# Nanobody variants against a bacterial DUF3010 family protein

Target, a DUF3010 family protein: MIVCGMEMAASESRLVLLSGNKSDFHHLDVKPRKIKIADDENAEEVRAFRDSLFAFLRAKNVDMVAIKKRGKKGEYAGGPIGFKLEAIAQLYEECPVSLIAAQTITVNINRHAPEIPDTLLKYQYAAFQTAFTVLP

Starting nanobody, numbered sequentially along the chain: QVQLQESGGGLVQAGGSLRLSCVASGRIPSDARMVWFRQAPGKERKFVAAIRGGRTIYAESVKGRFTISRDNAKNTVHLQMNSLKPEDTAVYYCHSISDRDADQYWGKGTQVTVSS

Folding the sequences together gives this model.
């Protein structure tokens, strides 16, 4: 099973692919590691982001998408653009797309304490933790 | 505590039909996502169909042939499989995920074999 974890931050979707299960997982170190939206107020650029993201998910044979759910109060890093990217990802129809609460991710990571693959960049850590949380 | 049990697998000729059932032995929220996956011999487990809140999605390879449905009163999810092909041969797994607990529930699987 291939899981794609996502964190929507600033104007980008940060991506991690994991295969396997929580006891025996592998990071699939593939490009791109993130997909940016050039201008979220331009319909052509919104469609370009969608097309790039959906092409990535298809090409990598993703079986499940897990998105770190954004808080709606307090600090809004990335602000409203992240919610637009989240909504676009939720339009993907070729596998389940789930929003995973931040506390759910934290509890799961504390319980299992997975080693962070050395192939990850620091900005991918939240996406990694999100993908790991939904592995079988 | 949720436990999932699949049934309804078996041997069928190509072009035939089967109906799979997944019964939950615990309380599943009405808005929980229920999913069918399948694993062909020597392959990775792959998405087949999902249902949440009356809305359904399907893998492209099964659209128009498979129908997922849910009976909340019986805590049961069904997969109606029509026009079966040999490439549908796999172990079919039922899956549930809840956002609240981060816990996933997997059934033990039921074998479907489609002969030419």
């Amino acid at each position: 099973m291939i899981v794609c974890g996502m964190e929507m931050a600033a104007s980008e979707s940060r991506l991690v692919l994991l295969s396997g299960n929580k006891s025996d997982f592998h990071h699939l170190d593939v490009k791109p590691r993130k997909i940016k939206i050039a201008d979220d107020e331009n319909a052509e650029e919104v469609r370009a982001f969608r097309d790039s993201l959906f092409a990535f998910l298809r090409a990598k044979n993703v079986d499940m998408v897990a998105i770190k759910k954004r808080g709606k109060k307090g600090e809004y890093a990335g602000g409203p653009i992240g919610f637009k990217l989240e909504a676009i990802a939720q339009l993907y129809e070729e596998c389940p797309v789930s929003l995973i609460a931040a506390q759910t991710i934290t509890v799961n990571i504390n319980r299992h304490a997975p080693e962070i693959p050395d192939t990850l960049l620091k900005y991918q850590y939240a996406a990694f933790q999100t993908a790991f949380t939904v592995l079988p | 505590q949720v436990q999932l049990q699949e049934s309804g697998g078996g041997l069928v000729q190509a072009g035939g039909s089967l109906r799979l059932s997944c019964v939950a032995s615990g309380r599943i929220p009405s808005d929980a996502r229920m999913v069918w996956f399948r694993q062909a011999p020597g392959k990775e487990r792959k998405f087949v169909a999902a249902i949440r809140g009356g809305r359904t999605i399907y893998a492209e390879s099964v659209k128009g042939r498979f129908t997922i449905s849910r009976d909340n009163a019986k805590n049961t999810v069904h997969l109606q499989m029509n026009s079966l092909k040999p490439e549908d041969t796999a172990v079919y797994y039922c899956h549930s995920i809840s956002d609240r607990d981060a816990d996933q529930y997997w059934g033990k699987g039921t074998q479907v074999t489609v002969s030419s």

All structures and binding outcomes here are computed predictions, not laboratory measurements.

## 1. Ile57Ala

Ile57, in the binder's CDR2, rests against target Cys95 and Pro96. Is the Ile57Ala variant predicted to bind more strongly or more weakly than the template, the best design so far?

Much more weakly, with no reliable binding pose. Alanine is probably too short to cover this nonpolar patch.

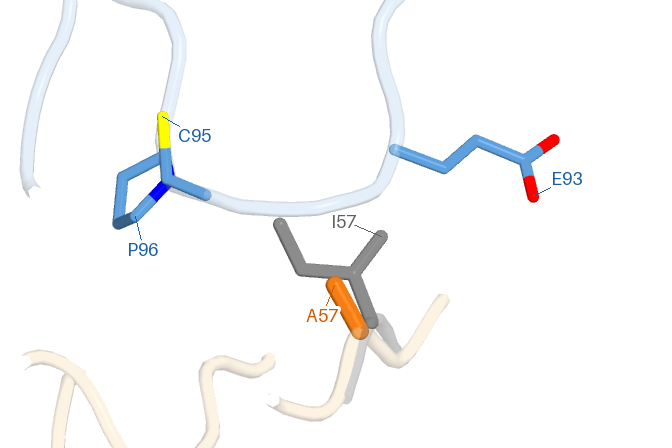
Ile57Ala near target Glu93, Cys95 and Pro96, with the old side chain gray, the new one orange and target residues blue. Only one of the repeated predictions is pictured each time, with dashes for its possible hydrogen bonds; only those that persist from model to model count as bonds in the text.

## 2. Gln104Ser

The binder's Gln104, in CDR3, lies against target Val134 and hydrogen-bonds to the backbone of Val134 and Leu135. Is Gln104Ser likely to reinforce the interaction?

No, it is predicted to undermine it severely, leaving the placement uncertain. Serine is polar too, but probably lacks the reach.

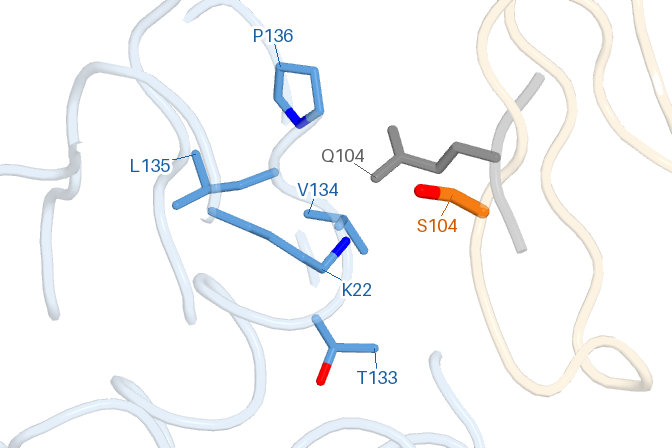
Gln104Ser near target Lys22 and Thr133 through Pro136.

## 3. Arg33Gly

Arg33, in the binder's CDR1, leans on target Pro96 and hydrogen-bonds to Ser98 and the Val97 backbone. Does Arg33Gly undermine what the template does well?

Yes, predicted binding falls sharply and no dependable pose emerges. Glycine has no side chain for either packing or hydrogen bonding, which likely explains the loss.

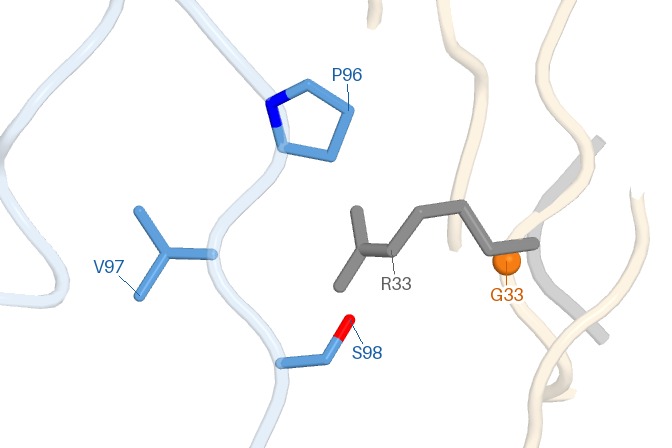
Arg33Gly near target Pro96, Val97 and Ser98.

## 4. Ile57His

Ile57His replaces the binder side chain covering target Cys95 and Pro96. Would a colleague be right to expect poorer binding?

Yes, the variant is predicted to be far weaker, with no clear pose. A flat, polar ring seems a poor substitute for a branched hydrocarbon here.

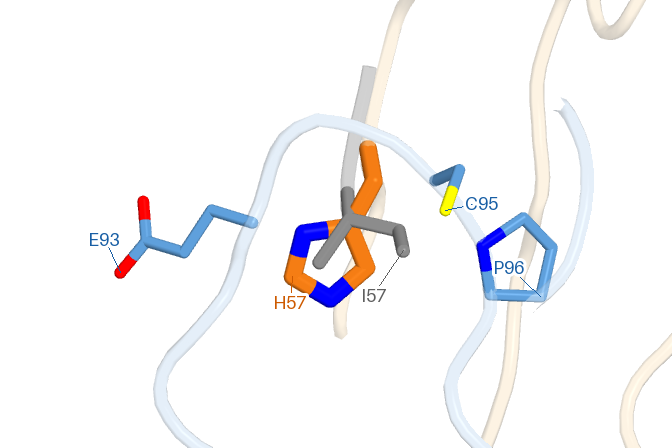
Ile57His near target Glu93, Cys95 and Pro96.

## 5. Asp101Pro

The binder's Asp101, in CDR3, only grazes target Thr104. Does Asp101Pro improve or worsen predicted binding?

It worsens it greatly, and the pose becomes unreliable. So faint a contact hardly explains this. Proline restricts the backbone and removes its amide hydrogen, so it may distort the loop.

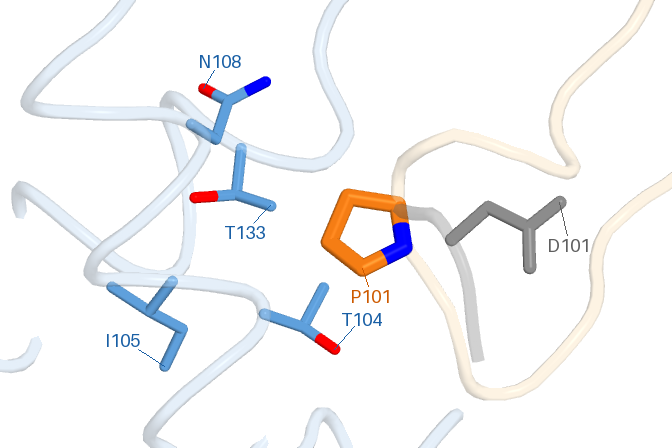
Asp101Pro near target Thr104, Ile105, Asn108 and Thr133, with the variant laid onto the template's pose.

## 6. Arg33Ile

The binder's Arg33 combines packing on target Pro96 with hydrogen bonds to Val97 and Ser98. Is the Arg33Ile variant expected to be a stronger or weaker binder than the template?

Weaker, and its placement is uncertain. Isoleucine offers nonpolar bulk but no side-chain hydrogen bonds. Together with the glycine result, this suggests that arginine's polar tip matters.

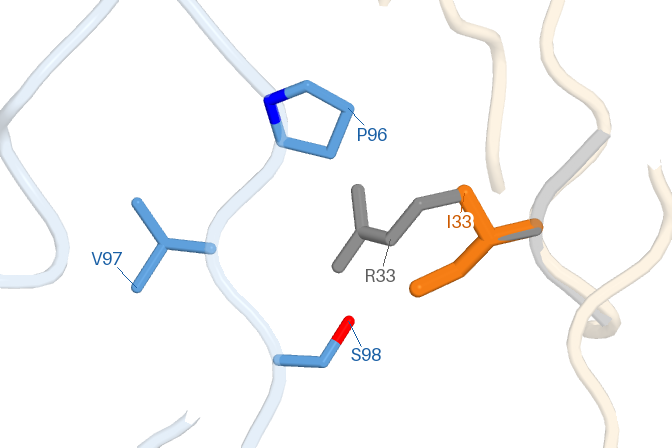
Arg33Ile near target Pro96, Val97 and Ser98, with the variant laid onto the template's pose.

## 7. Ile97Leu

Ile97, in the binder's CDR3, makes only glancing contact with target Val134. Is Ile97Leu likely to reinforce the interaction?

Yes, predicted binding is stronger, and this variant becomes the template. Leucine brushes target Ser98 instead, a contact too faint to explain the gain. Its different branching may suit the loop better.

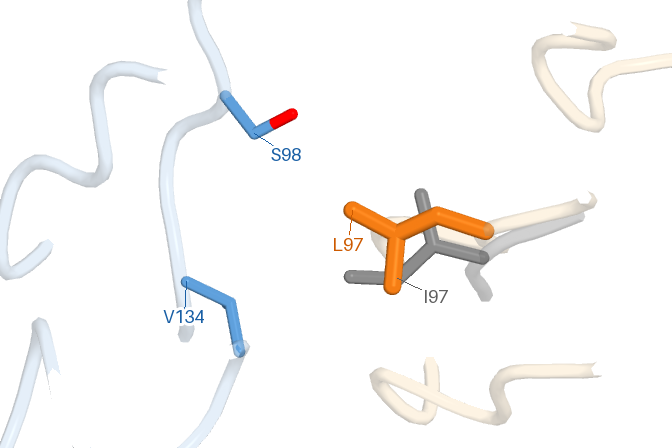
Ile97Leu near target Ser98 and Val134.

## 8. Ala102Ser

The binder's Ala102, in CDR3, lightly touches target Ile100 and Thr104. Does Ala102Ser undermine the template's predicted binding?

No, it builds on it, and the substitution is carried forward. Ser102 hydrogen-bonds to the backbone of target Leu99 and Ala101 and settles against Ile100 and Thr104. The backbone of binder Asp101 gains a hydrogen bond to target Thr104, while binder Gln104 loses one to the Thr133 backbone. A small hydroxyl probably satisfies the target's backbone groups without crowding them.

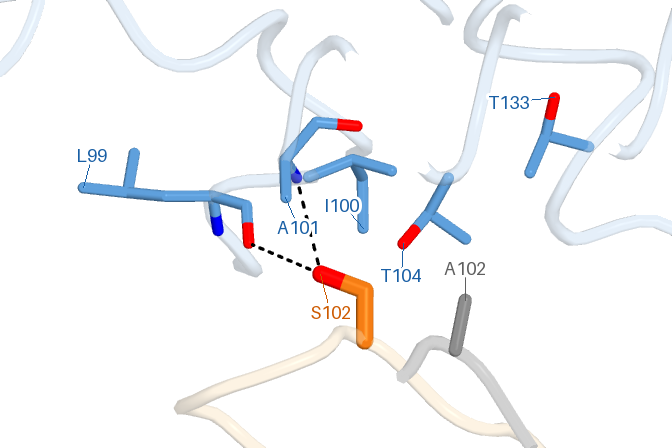
Ala102Ser near target Leu99, Ile100, Ala101, Thr104 and Thr133.

## 9. Leu97Phe + Arg100Ala + Asp101Lys

In the binder's CDR3, Leu97 grazes target Ser98 and Ile100, Arg100 brushes target Ala101, and the Asp101 backbone hydrogen-bonds to target Thr104. Is it true that Leu97Phe + Arg100Ala + Asp101Lys binds more poorly than the template?

No, it is predicted to bind more strongly, and all three substitutions enter the template. Phe97 sits firmly against target Ser98 and Ile100, Ala100 has no lasting target contact, and Lys101 keeps the backbone bond. Binder Gln104 trades its hydrogen bond to the target's Leu135 backbone for one to Thr133. Fuller packing by the ring is a plausible cause, but no single substitution can be credited.

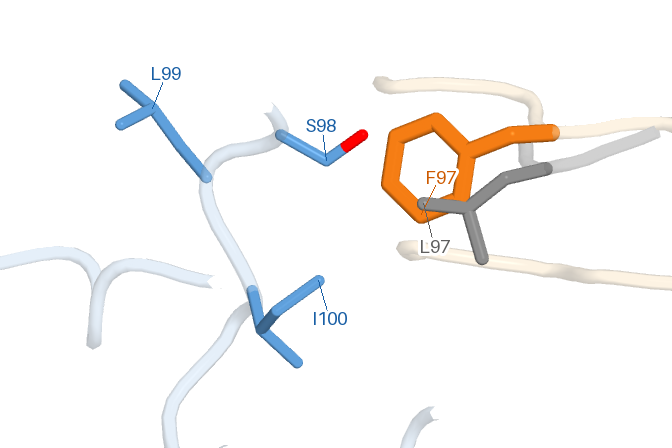
Leu97Phe near target Ser98, Leu99 and Ile100.

## 10. Ser102Leu

The binder's Ser102 bonds to the backbone of target Leu99 and Ala101 while nestling against Ile100 and Thr104. Does Ser102Leu improve or worsen predicted binding?

It worsens it greatly. Leucine keeps only the packing on target Thr104. Binder Phe97 gains contact with target Val134, but binder Phe37 leaves Met64, and hydrogen bonds from binder Glu44 to target Gly20 and binder Lys101 to target Thr104 disappear. Extra bulk without a hydroxyl probably shifts the whole binder.

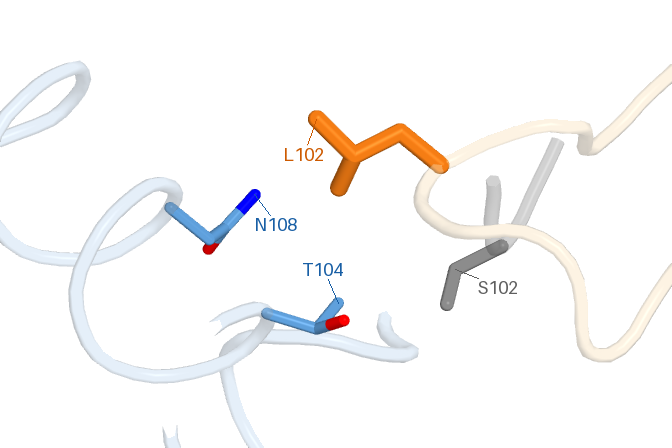
Ser102Leu near target Thr104 and Asn108, with the template laid onto the variant's pose.

## 11. Phe97His

The binder's Phe97 lies against target Ser98 and Ile100. Is the Phe97His variant predicted to be stronger or weaker than the template?

Weaker. Histidine touches and hydrogen-bonds to target Ser98 but gives up Ile100. Binder His95 gains packing on target Met64, and binder Asp99 bonds to the target's Leu99 backbone. However, binder Lys101 and Gln104 lose their bonds to target Thr104 and Thr133, respectively. The new polar contacts apparently cannot make up for these and the lost nonpolar packing.

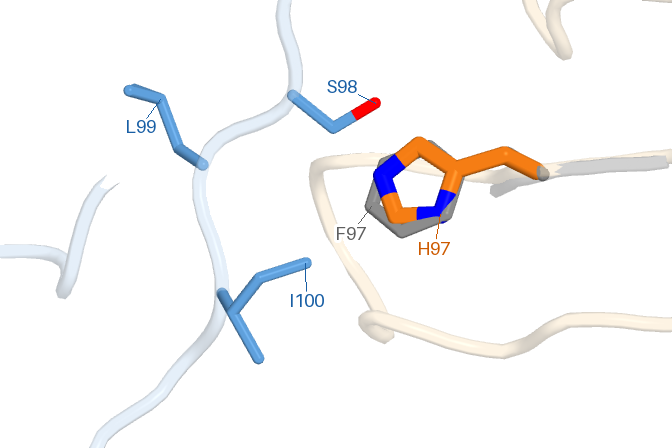
Phe97His near target Ser98, Leu99 and Ile100.

## 12. Ile57Val

Ile57Val trims one carbon from the binder side chain resting on target Cys95 and Pro96. Is the interaction likely to be reinforced?

No, it is likely undermined. Valine loses that packing and merely skims target Glu93. Considering alanine and histidine as well, the patch seems to need both isoleucine's length and its nonpolar character.

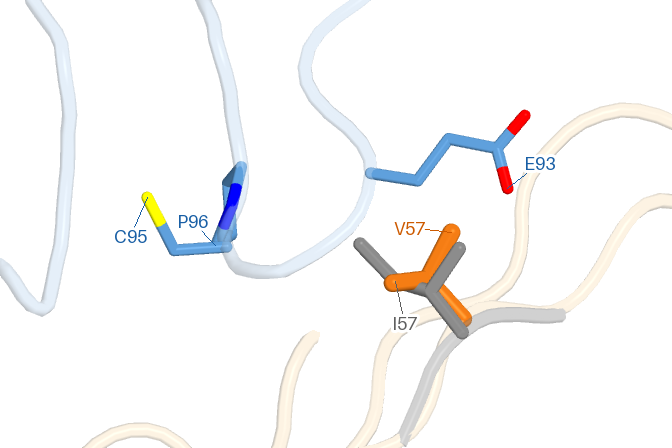
Ile57Val near target Glu93, Cys95 and Pro96.

## 13. Ser102Asp

The binder's Ser102 tucks against target Ile100 and Thr104, hydrogen-bonding to the backbone of Leu99 and Ala101. Does Ser102Asp undermine what the template does well?

Yes, predicted binding drops steeply. Aspartate retains only the packing on target Thr104. Binder Lys101 loses its bond to that threonine, though binder Gln104 regains one to the Leu135 backbone. Like leucine, aspartate is probably too large, and its charged side chain cannot donate a hydrogen bond as serine's can.

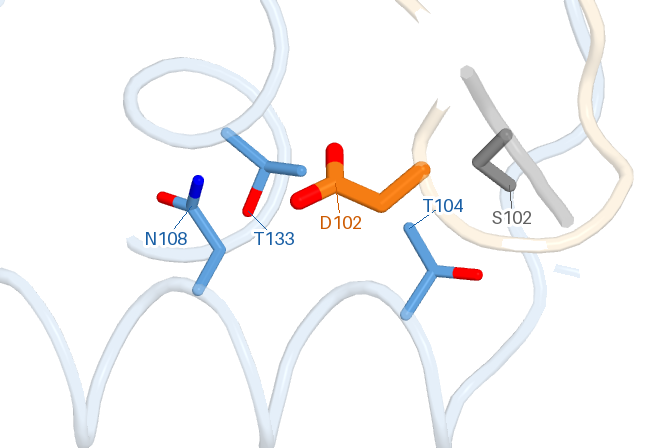
Ser102Asp near target Thr104, Asn108 and Thr133, with the template laid onto the variant's pose.

## 14. Gln104Leu

The binder's Gln104 now hydrogen-bonds to the target's Thr133 backbone and rests on Val134. A colleague expects Gln104Leu to bind more poorly than the template; does the prediction agree?

Yes, modelled binding is weaker. Leucine contacts both target residues but forms no hydrogen bond, and binder Arg33 loses its packing on target Pro96. Alongside the serine result, this suggests that the site favors length and polarity together.

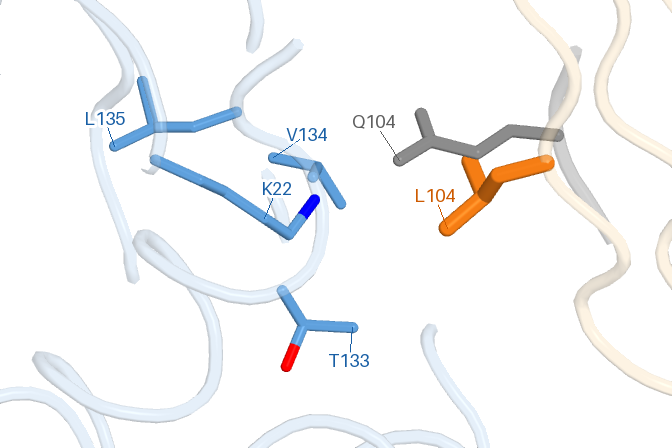
Gln104Leu near target Lys22, Thr133, Val134 and Leu135.

## 15. Phe97Trp

Phe97Trp enlarges the binder ring that covers target Ser98 and Ile100. Does it improve or worsen predicted binding?

It worsens it by a wide margin. Tryptophan keeps target Ile100 and reaches Val134, but leaves Ser98. Binder Ser102 loses its bond to target Leu99 and its packing on Ile100, and binder Lys101 loses its bond to Thr104. The larger ring probably pushes the neighboring loop out of position.

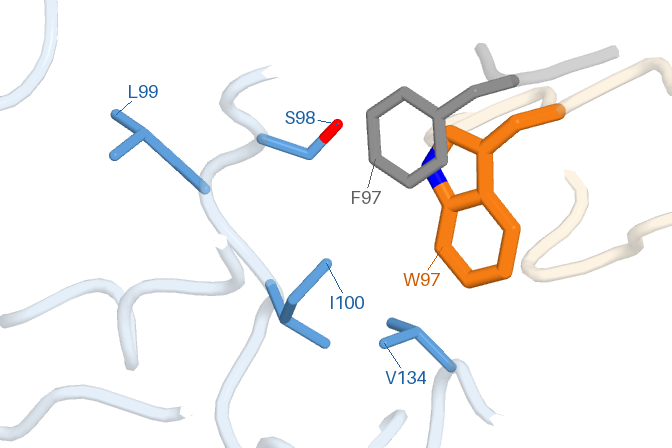
Phe97Trp near target Ser98, Leu99, Ile100 and Val134.

## 16. His95Trp

His95, at the base of the binder's CDR3, makes only light contact with target Met64. Is the His95Trp variant expected to bind more strongly or more weakly than the template?

More weakly. Tryptophan does press against Met64, but binder Arg33 loses its packing on target Pro96, as does binder Gln104 on target Val134. The added bulk may improve one contact while prying others apart.

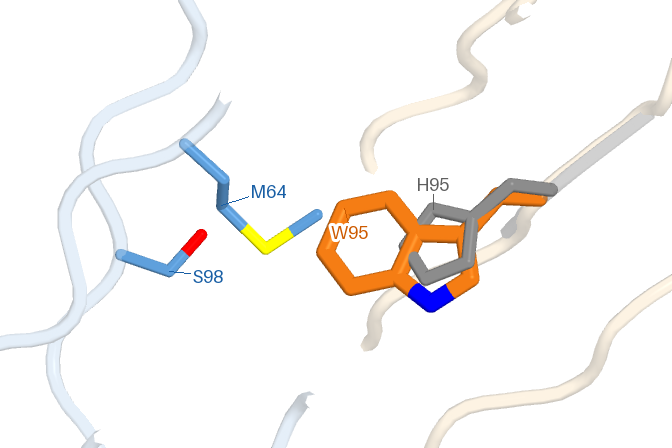
His95Trp near target Met64 and Ser98.

## 17. Arg33Ala + Ile57Phe + Phe97Arg

Binder Arg33 engages target Pro96, Val97 and Ser98, binder Ile57 covers target Cys95 and Pro96, and binder Phe97 meets target Ser98 and Ile100. Is Arg33Ala + Ile57Phe + Phe97Arg likely to reinforce the interaction?

No, it is predicted to weaken it drastically, with no trustworthy pose. Each position has already been sensitive to substitution, so any of these changes could contribute, and their effects cannot be separated.

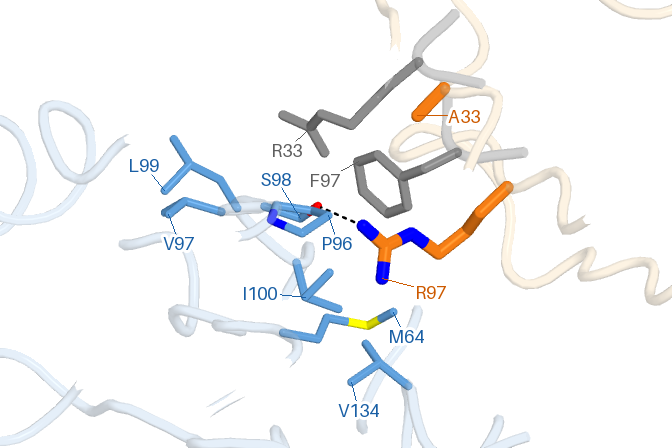
Phe97Arg and Arg33Ala near target Met64, Pro96 through Ile100, and Val134.

## The resulting design

The best design is the variant from trial 9, which carries Ile97Phe + Arg100Ala + Asp101Lys + Ala102Ser relative to the start. It is predicted to bind far better than the starting nanobody, with a confidently modelled interface.

Its sequence: QVQLQESGGGLVQAGGSLRLSCVASGRIPSDARMVWFRQAPGKERKFVAAIRGGRTIYAESVKGRFTISRDNAKNTVHLQMNSLKPEDTAVYYCHSFSDAKSDQYWGKGTQVTVSS

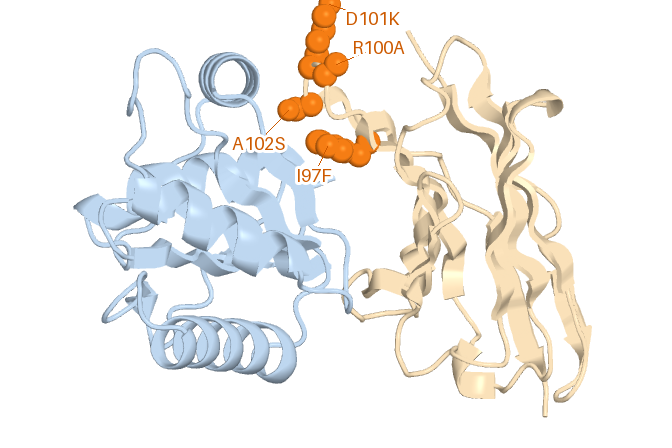
The whole final complex, with the target pale blue, the binder pale orange and the side chains that differ from the start as orange spheres.

## What this target wants from a binder

The predictions favor close coverage of the target from Cys95 to Thr104. Binder position 57 prefers isoleucine against target Cys95 and Pro96. Position 33 prefers arginine, which both packs and hydrogen-bonds along target Pro96 to Ser98. Position 97 suits a nonpolar side chain of phenylalanine's size over target Ser98 and Ile100, and position 102 suits serine, whose small hydroxyl can reach the backbone of target Leu99 and Ala101. Near the target's C-terminus, binder position 104 prefers glutamine's long, polar side chain.

Other binder contacts are never substituted, so their preferences are untested. Val35 touches target Pro96, and Phe47 spans target Asp63 and Glu94 to Pro96. Lys46 forms a salt bridge with target Asp63. Phe37, Glu44, Arg45 and Trp106 gather around target Met1.

The predictions disfavor smaller or polar residues at binder position 57, loss of Arg33 or Gln104, proline at 101, histidine at 97, tryptophan at 95 or 97, and bulk or negative charge at 102. A new contact is worth little here if it dislodges existing ones.